# Side-chain swaps in a minibinder against a Deinococcus DUF6960 family protein

Target (possibly one domain of the protein): MEKVRRFGLYPWFEEHGVHLVHSDDLDAWRALGPYGRVFELLGEEGEYLALGYGDQIFWVRPELWRELRDVPFGVGDRVQTQDRIEGIIYEALWHHQHEQAFYLILKQGRRTTKRYSKYDLT

Starting minibinder: MNFLAAFSNKEIRRIFLFLRREKRRLIRKEKKSGLSPEEEERYLIVEAWEPIFAREYFARRRQ

This is the structural model for those sequences.
């Protein structure tokens, strides 16, 4: 299973329309707040993209999808820091000024607040 | 070796589609009339497994 993983943004606000999101996903989509989050593109079926964010999958129309390059990790990934602490990514966010993803990590099941870049993780 | 490796591609697809359909059914039922305790427990199971099988399904399609 050595396939390139694809990641991107979906900068959705209510004024873009609820029709862009599968109706069964809309409540969870609003609760998440999709703006600024880095989603994994899992695949496509019919007129929908399947976007992953950890344990969540959202079915959205492709109109707002903005693919990113050089994003190596997503929410749910098990990673190790440079000081050899293992964790699981629980947030993946886009830093618009730096034009790169940054990550927050669970350590031993606890949320921590340090922001990691791709260069800080393996 | 993960536990999903024992399933064929056909089985992964079938289980994914069932989990997605069941998750959607329970979401709609909860909004309409609420869930029984048995349905809440079922939803937790479905919610936990649906993304696992979905990710495997799409990963196999990319092979």
């Amino acid at each position: 299973m050595e396939k390139v993983r694809r990641f991107g943004l979906y900068p959705w606000f209510e004024e873009h329309g609820v029709h862009l999101v599968h109706s069964d996903d809309l409540d969870a989509w609003r609760a998440l707040g999709p703006y600024g989050r880095v989603f994994e593109l899992l695949g496509e079926e019919g007129e929908y993209l399947a976007l992953g964010y950890g344990d969540q999958i959202f079915w959205v129309r492709p109109e707002l999808w903005r693919e990113l390059r050089d994003v190596p990790f997503g929410v749910g990934d098990r990673v190790q820091t440079q000081d050899r602490i293992e964790g699981i990514i629980y947030e993946a966010l886009w830093h618009h000024q730096h034009e790169q993803a940054f990550y927050l990590i669970l350590k031993q099941g606890r949320r921590t607040t340090k922001r990691y870049s791709k260069y800080d993780l393996t | 070796m993960n536990f999903l490796a024992a399933f064929s591609n056909k089985e992964i697809r079938r289980i994914f589609l069932f989990l997605r359909r069941e998750k959607r059914r329970l979401i709609r039922k909860e909004k309409k009339s609420g869930l029984s305790p048995e349905e809440e427990e079922r939803y937790l199971i479905v919610e936990a497994w649906e993304p696992i099988f979905a990710r495997e399904y799409f990963a196999r399609r990319r092979q």

All structures and outcomes here are computed predictions, and none comes from an experiment.

## Step 1: R61W/R62E

Swapping R61W/R62E into the starting design is predicted to weaken binding sharply. Both arginines sit on the binder's second helix, where R61 forms a salt bridge with target E45 and hydrogen-bonds to the E44 backbone, while R62 hydrogen-bonds to the L42 backbone. The variant has no reliable placement. Losing positive charge beside an acidic strand is a plausible cause, though the two effects can't be separated.

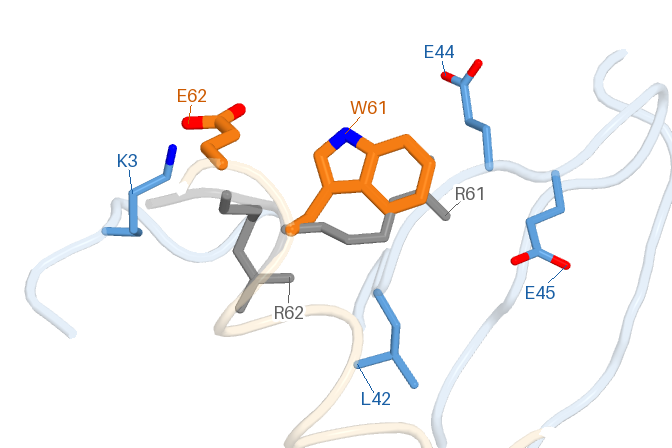
R61W/R62E laid onto the earlier pose near target L42, E44 and E45, with old side chains gray, new ones orange and target residues blue. Dashes in these pictures mark polar contacts in a single prediction; the description keeps to bonds found in a majority of the models.

## Step 2: F58L/R62D

With F58L/R62D, the modelled interface deteriorates badly. In the parent (the best design so far), F58 on helix 2 rests against target L42, G43, A50 and W59. Leucine offers that hydrophobic patch less surface, and aspartate can't donate R62's hydrogen bond. Either could be why no convincing pose emerges.

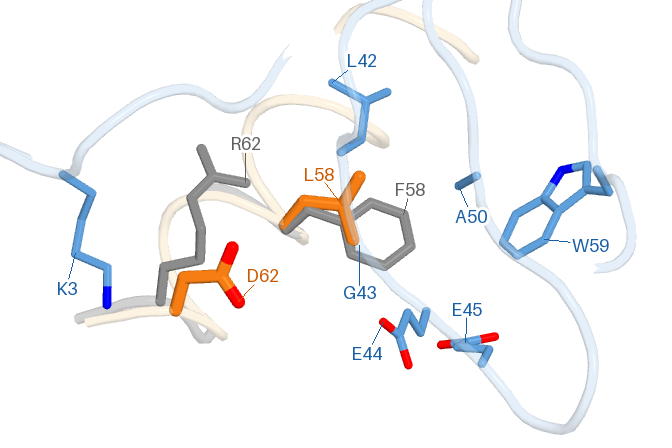
F58L/R62D superimposed on the parent's pose, with target L42, G43, A50 and W59.

## Step 3: R55Y

R55Y outperforms the parent in silico and is carried forward. On helix 2, R55 has mixed surroundings: it forms a salt bridge with target E40 but also lies near the positive charge of target R5. Tyrosine gives up the salt bridge, keeps the L42 contact and the hydrogen bond to the G54 backbone, and adds packing against G54 and I57. In this background, the extra packing and relief from repulsion may outweigh the lost ion pair.

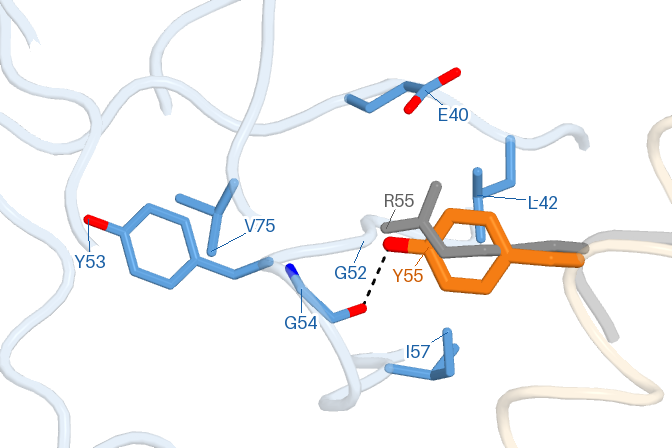
R55Y among target E40, L42, G54 and I57.

## Step 4: A6L/R20K

The pair A6L/R20K is expected to hurt a great deal. Binder A6 lies in a loop with no lasting target contact, whereas R20, on helix 1, pairs with target E45 and lies against W59. The variant can't be placed with confidence. R20K is the likelier suspect because it alters an interface residue, but this step alone doesn't establish that.

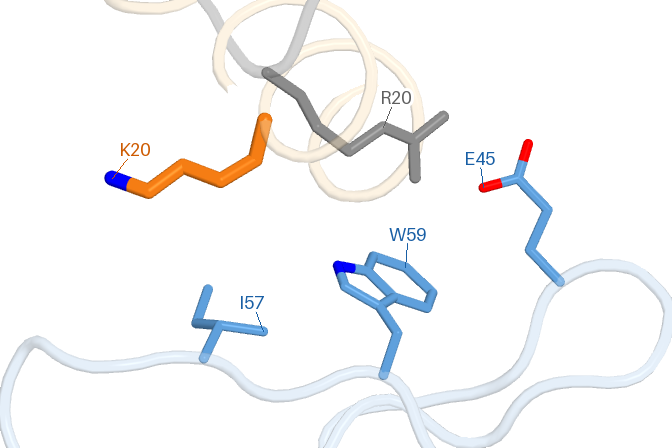
R20K beside target E45, I57 and W59.

## Step 5: R20N/F58V

Affinity is expected to drop steeply with R20N/F58V, which leaves the parent unchallenged. Both original binder residues touch target W59. Asparagine is probably too short to do R20's job and has no charge to offer E45, while valine would cover much less of F58's patch. No dependable pose results, and the blame could fall on either swap.

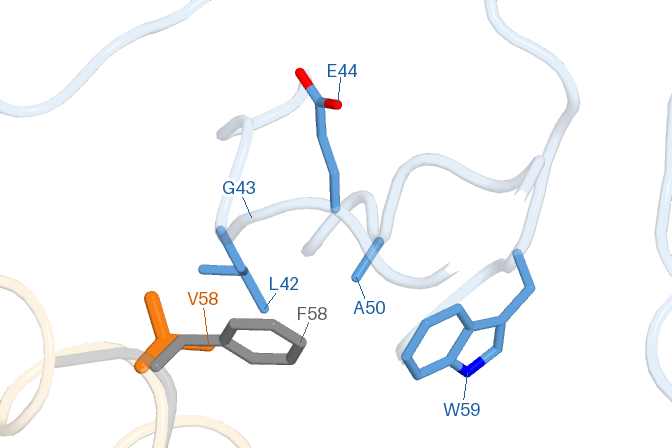
R20N/F58V overlaid on the parent's pose, showing F58V near target L42, G43, A50 and W59.

## Step 6: R24N

R24N underperforms in silico by a wide margin. In the parent, this helix 1 arginine lies along target H22 and D24. The variant adopts a different pose, with N24 hydrogen-bonding to the backbone of target D55 and I57 and touching Q56. Those new bonds belong to a much less favorable arrangement, which suggests that the long arginine helps hold the original one.

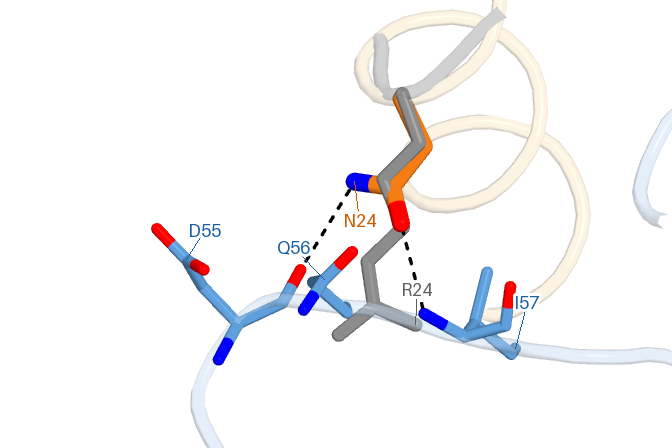
R24N near target D55, Q56 and I57, with the old binder laid onto the new pose.

## Step 7: R20K

On its own, R20K is predicted to weaken binding severely, so A6L isn't needed to explain step 4. Lysine keeps the positive charge, yet the complex has no well-defined pose. The inference is that arginine's flat guanidinium group matters: it can lie against target W59 while engaging E45, a combination that lysine's compact amine reproduces poorly.

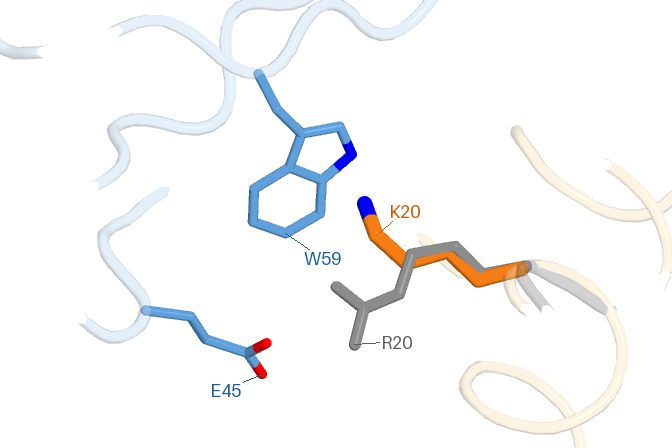
R20K set onto the parent's pose beside target E45 and W59.

## Step 8: R61Y

The modelled interface deteriorates heavily with R61Y, and the binder's position becomes uncertain. Tyrosine can donate a hydrogen bond, but it can't form R61's salt bridge with target E45, and its rigid ring may not suit the approach to the E44 backbone. This acidic stretch appears to favor a flexible, positive donor.

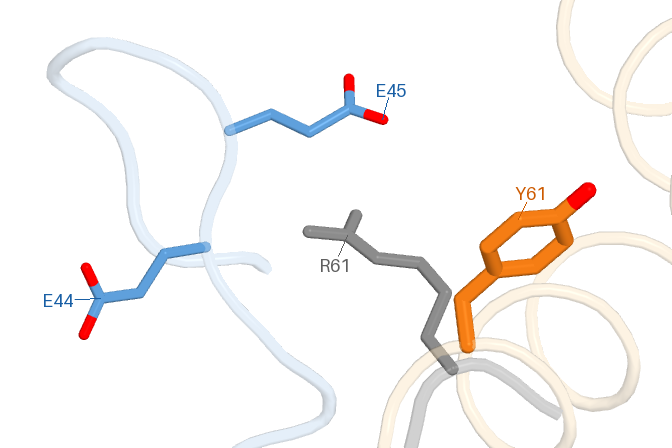
R61Y superimposed on the parent's pose next to target E44 and E45.

## Step 9: F16V

F16V is expected to reduce affinity greatly. From helix 1, F16 leans on target W59, and the variant yields no trustworthy pose. Valine is still hydrophobic, but it probably can't reach the tryptophan as well. Its β-branched shape is also less comfortable in a helix.

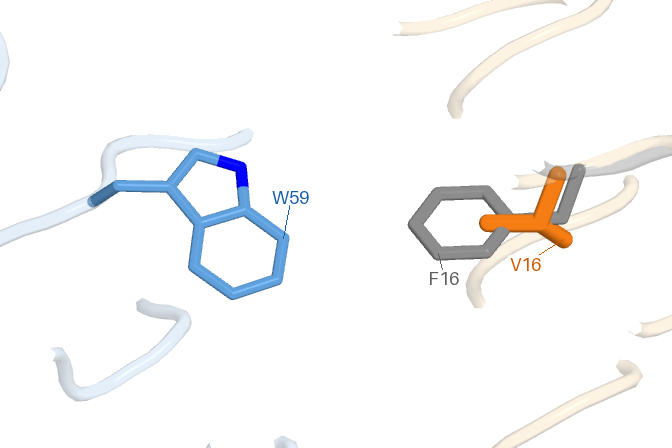
F16V overlaid on the parent's pose beside target W59.

## Step 10: E50K

Reversing a charge with E50K is expected to hurt badly. On helix 2, E50 only grazes target I57, so the contacts don't explain why the variant fails to settle into a pose. One guess is that another positive charge is unwelcome on a binder already rich in arginine and lysine.

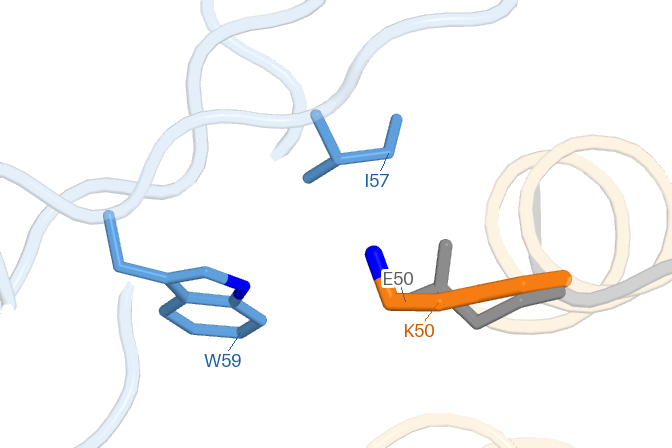
E50K laid onto the parent's pose near target I57 and W59.

## Step 11: F58Y

F58Y falls far short, underperforming the parent in silico. The only addition is a hydroxyl, yet no credible pose remains. F58 presumably fits so closely against target L42, G43, A50 and W59 that a polar tip lacks either room or a bonding partner. Along with the leucine and valine variants, this points to a site sensitive to shape.

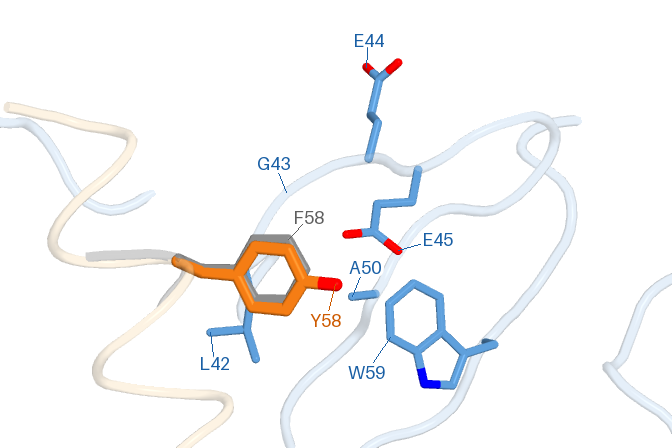
R55Y parent's pose with F58Y laid onto it, amid target L42, G43, A50 and W59.

## Step 12: R20Y

Predicted binding is much weaker with R20Y, which also lacks a reliable pose. Tyrosine offers a flat face for target W59 but no charge for E45, roughly the reverse of lysine. Position 20 seems to need the reach, flatness and charge that arginine combines.

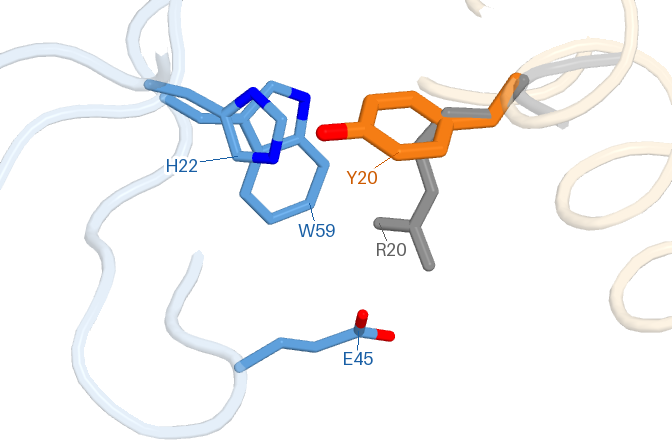
R20Y set onto the parent's pose near target H22, E45 and W59.

## Step 13: F16R/R62L

Together, F16R/R62L are expected to reduce affinity drastically. F16R replaces the ring against target W59 with a charged chain. R62L removes a residue that, in this parent, touches target K3 and hydrogen-bonds to the L42 backbone, a bond leucine's side chain can't make. The binder's placement is unresolved, and so is each swap's share of the loss.

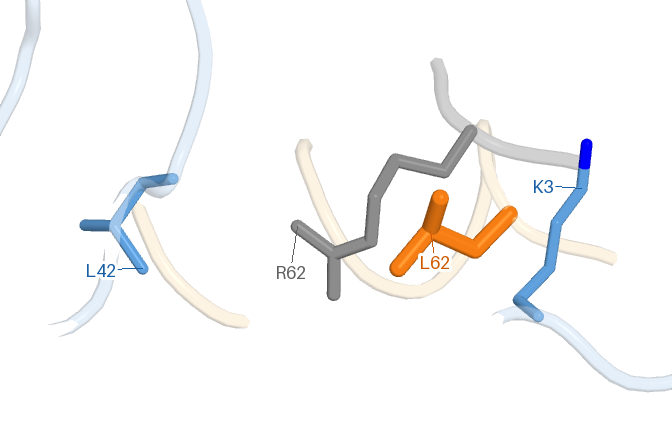
F16R/R62L overlaid on the parent's pose, showing R62L near target K3 and L42.

## Step 14: R24W/R61N

R24W/R61N makes the modelled interface far worse and leaves no clear pose. Tryptophan puts a bulky, neutral ring where R24 meets target H22 and D24. Asparagine shortens position 61 and removes its charge beside target E44 and E45. Both positions have already proved sensitive to single swaps in the models, so either change might be enough.

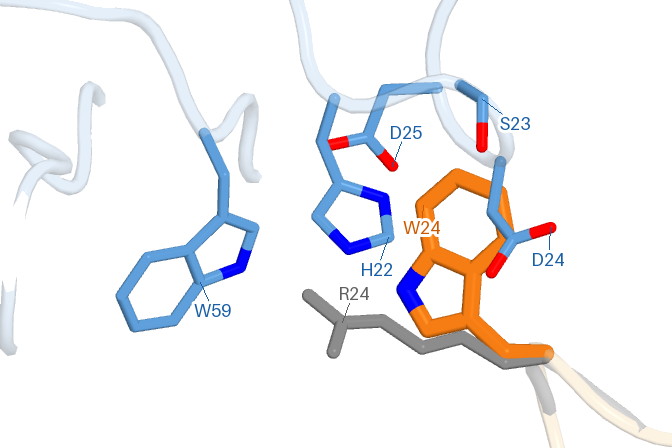
R24W/R61N superimposed on the parent's pose, showing R24W near target H22, D24 and W59.

## Step 15: L26G/Y55R

L26G/Y55R is predicted to strengthen binding, and this variant becomes the parent. The restored R55 regains its salt bridge with target E40 and its closeness to R5, keeps the L42 contact and G54 backbone bond, and loses tyrosine's packing on G54 and I57. Position 26, on helix 1, makes no persistent target contact as either leucine or glycine.

The new parent differs from the starting design only by L26G, so that swap appears helpful when position 55 is arginine. The contacts don't show why, and glycine usually destabilizes a helix. Since G26 is never paired with Y55, this step doesn't show that arginine beats tyrosine.

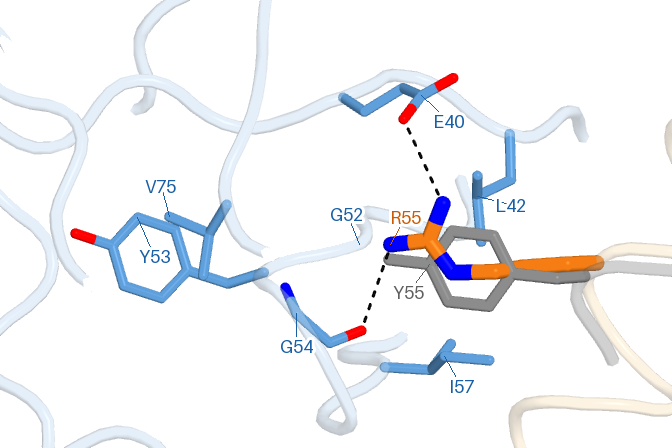
Y55R among target E40, L42, G54 and I57.

## Step 16: E50Y

E50Y is expected to enhance affinity, and it is kept. Where glutamate merely brushes target I57, tyrosine packs against it and hydrogen-bonds to W59, while neighboring binder P51 loses its own I57 contact. A neutral ring with a polar tip seems to suit this spot, offering a broad surface that neither glutamate nor lysine has.

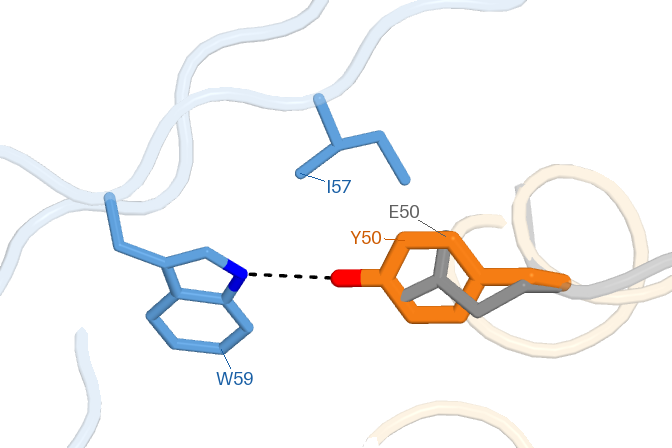
E50Y beside target I57 and W59.

## The resulting design

The overall best is the step 16 design: MNFLAAFSNKEIRRIFLFLRREKRRGIRKEKKSGLSPEEEERYLIVEAWYPIFAREYFARRRQ

It carries L26G/E50Y relative to the starting design, far outperforms it in silico, and has a confidently predicted interface. In this model, binder R24 also hydrogen-bonds to target H22, and binder A59 touches target K3. R61 keeps its bond to the E44 backbone but no longer shows the E45 salt bridge.

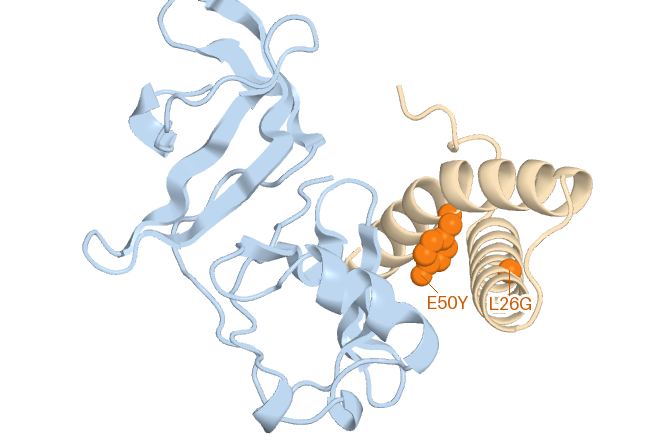
The final complex, with the target pale blue, the binder pale orange and side chains that differ from the start as orange spheres.

## What this target wants from a binder

The predictions favor a binder that surrounds target W59. That means phenylalanine at 16, arginine at 20 to engage both W59 and E45, and phenylalanine at 58 to cover L42, G43 and A50 as well. Tyrosine at 50 adds a hydrogen bond to W59 and packing on I57.

Around that core, the models favor long, positive side chains: R24 at target H22 and D24, and R61 at the E44 backbone. R62 bonds to the L42 backbone, though it is only ever swapped alongside another residue. Binder R28 and K31 pair with target D24 and D27, and Y57 bonds to E45, but their importance is untested. Position 55 accepts arginine or tyrosine, both of which touch L42 and bond to the G54 backbone. G26 is favored for no evident interface reason.

The predictions argue against shrinking F16 or R24, putting lysine at 50, and placing an aromatic ring at 61. They also warn against seemingly conservative swaps in the core, since R20K and F58Y are each enough to lose the modelled pose.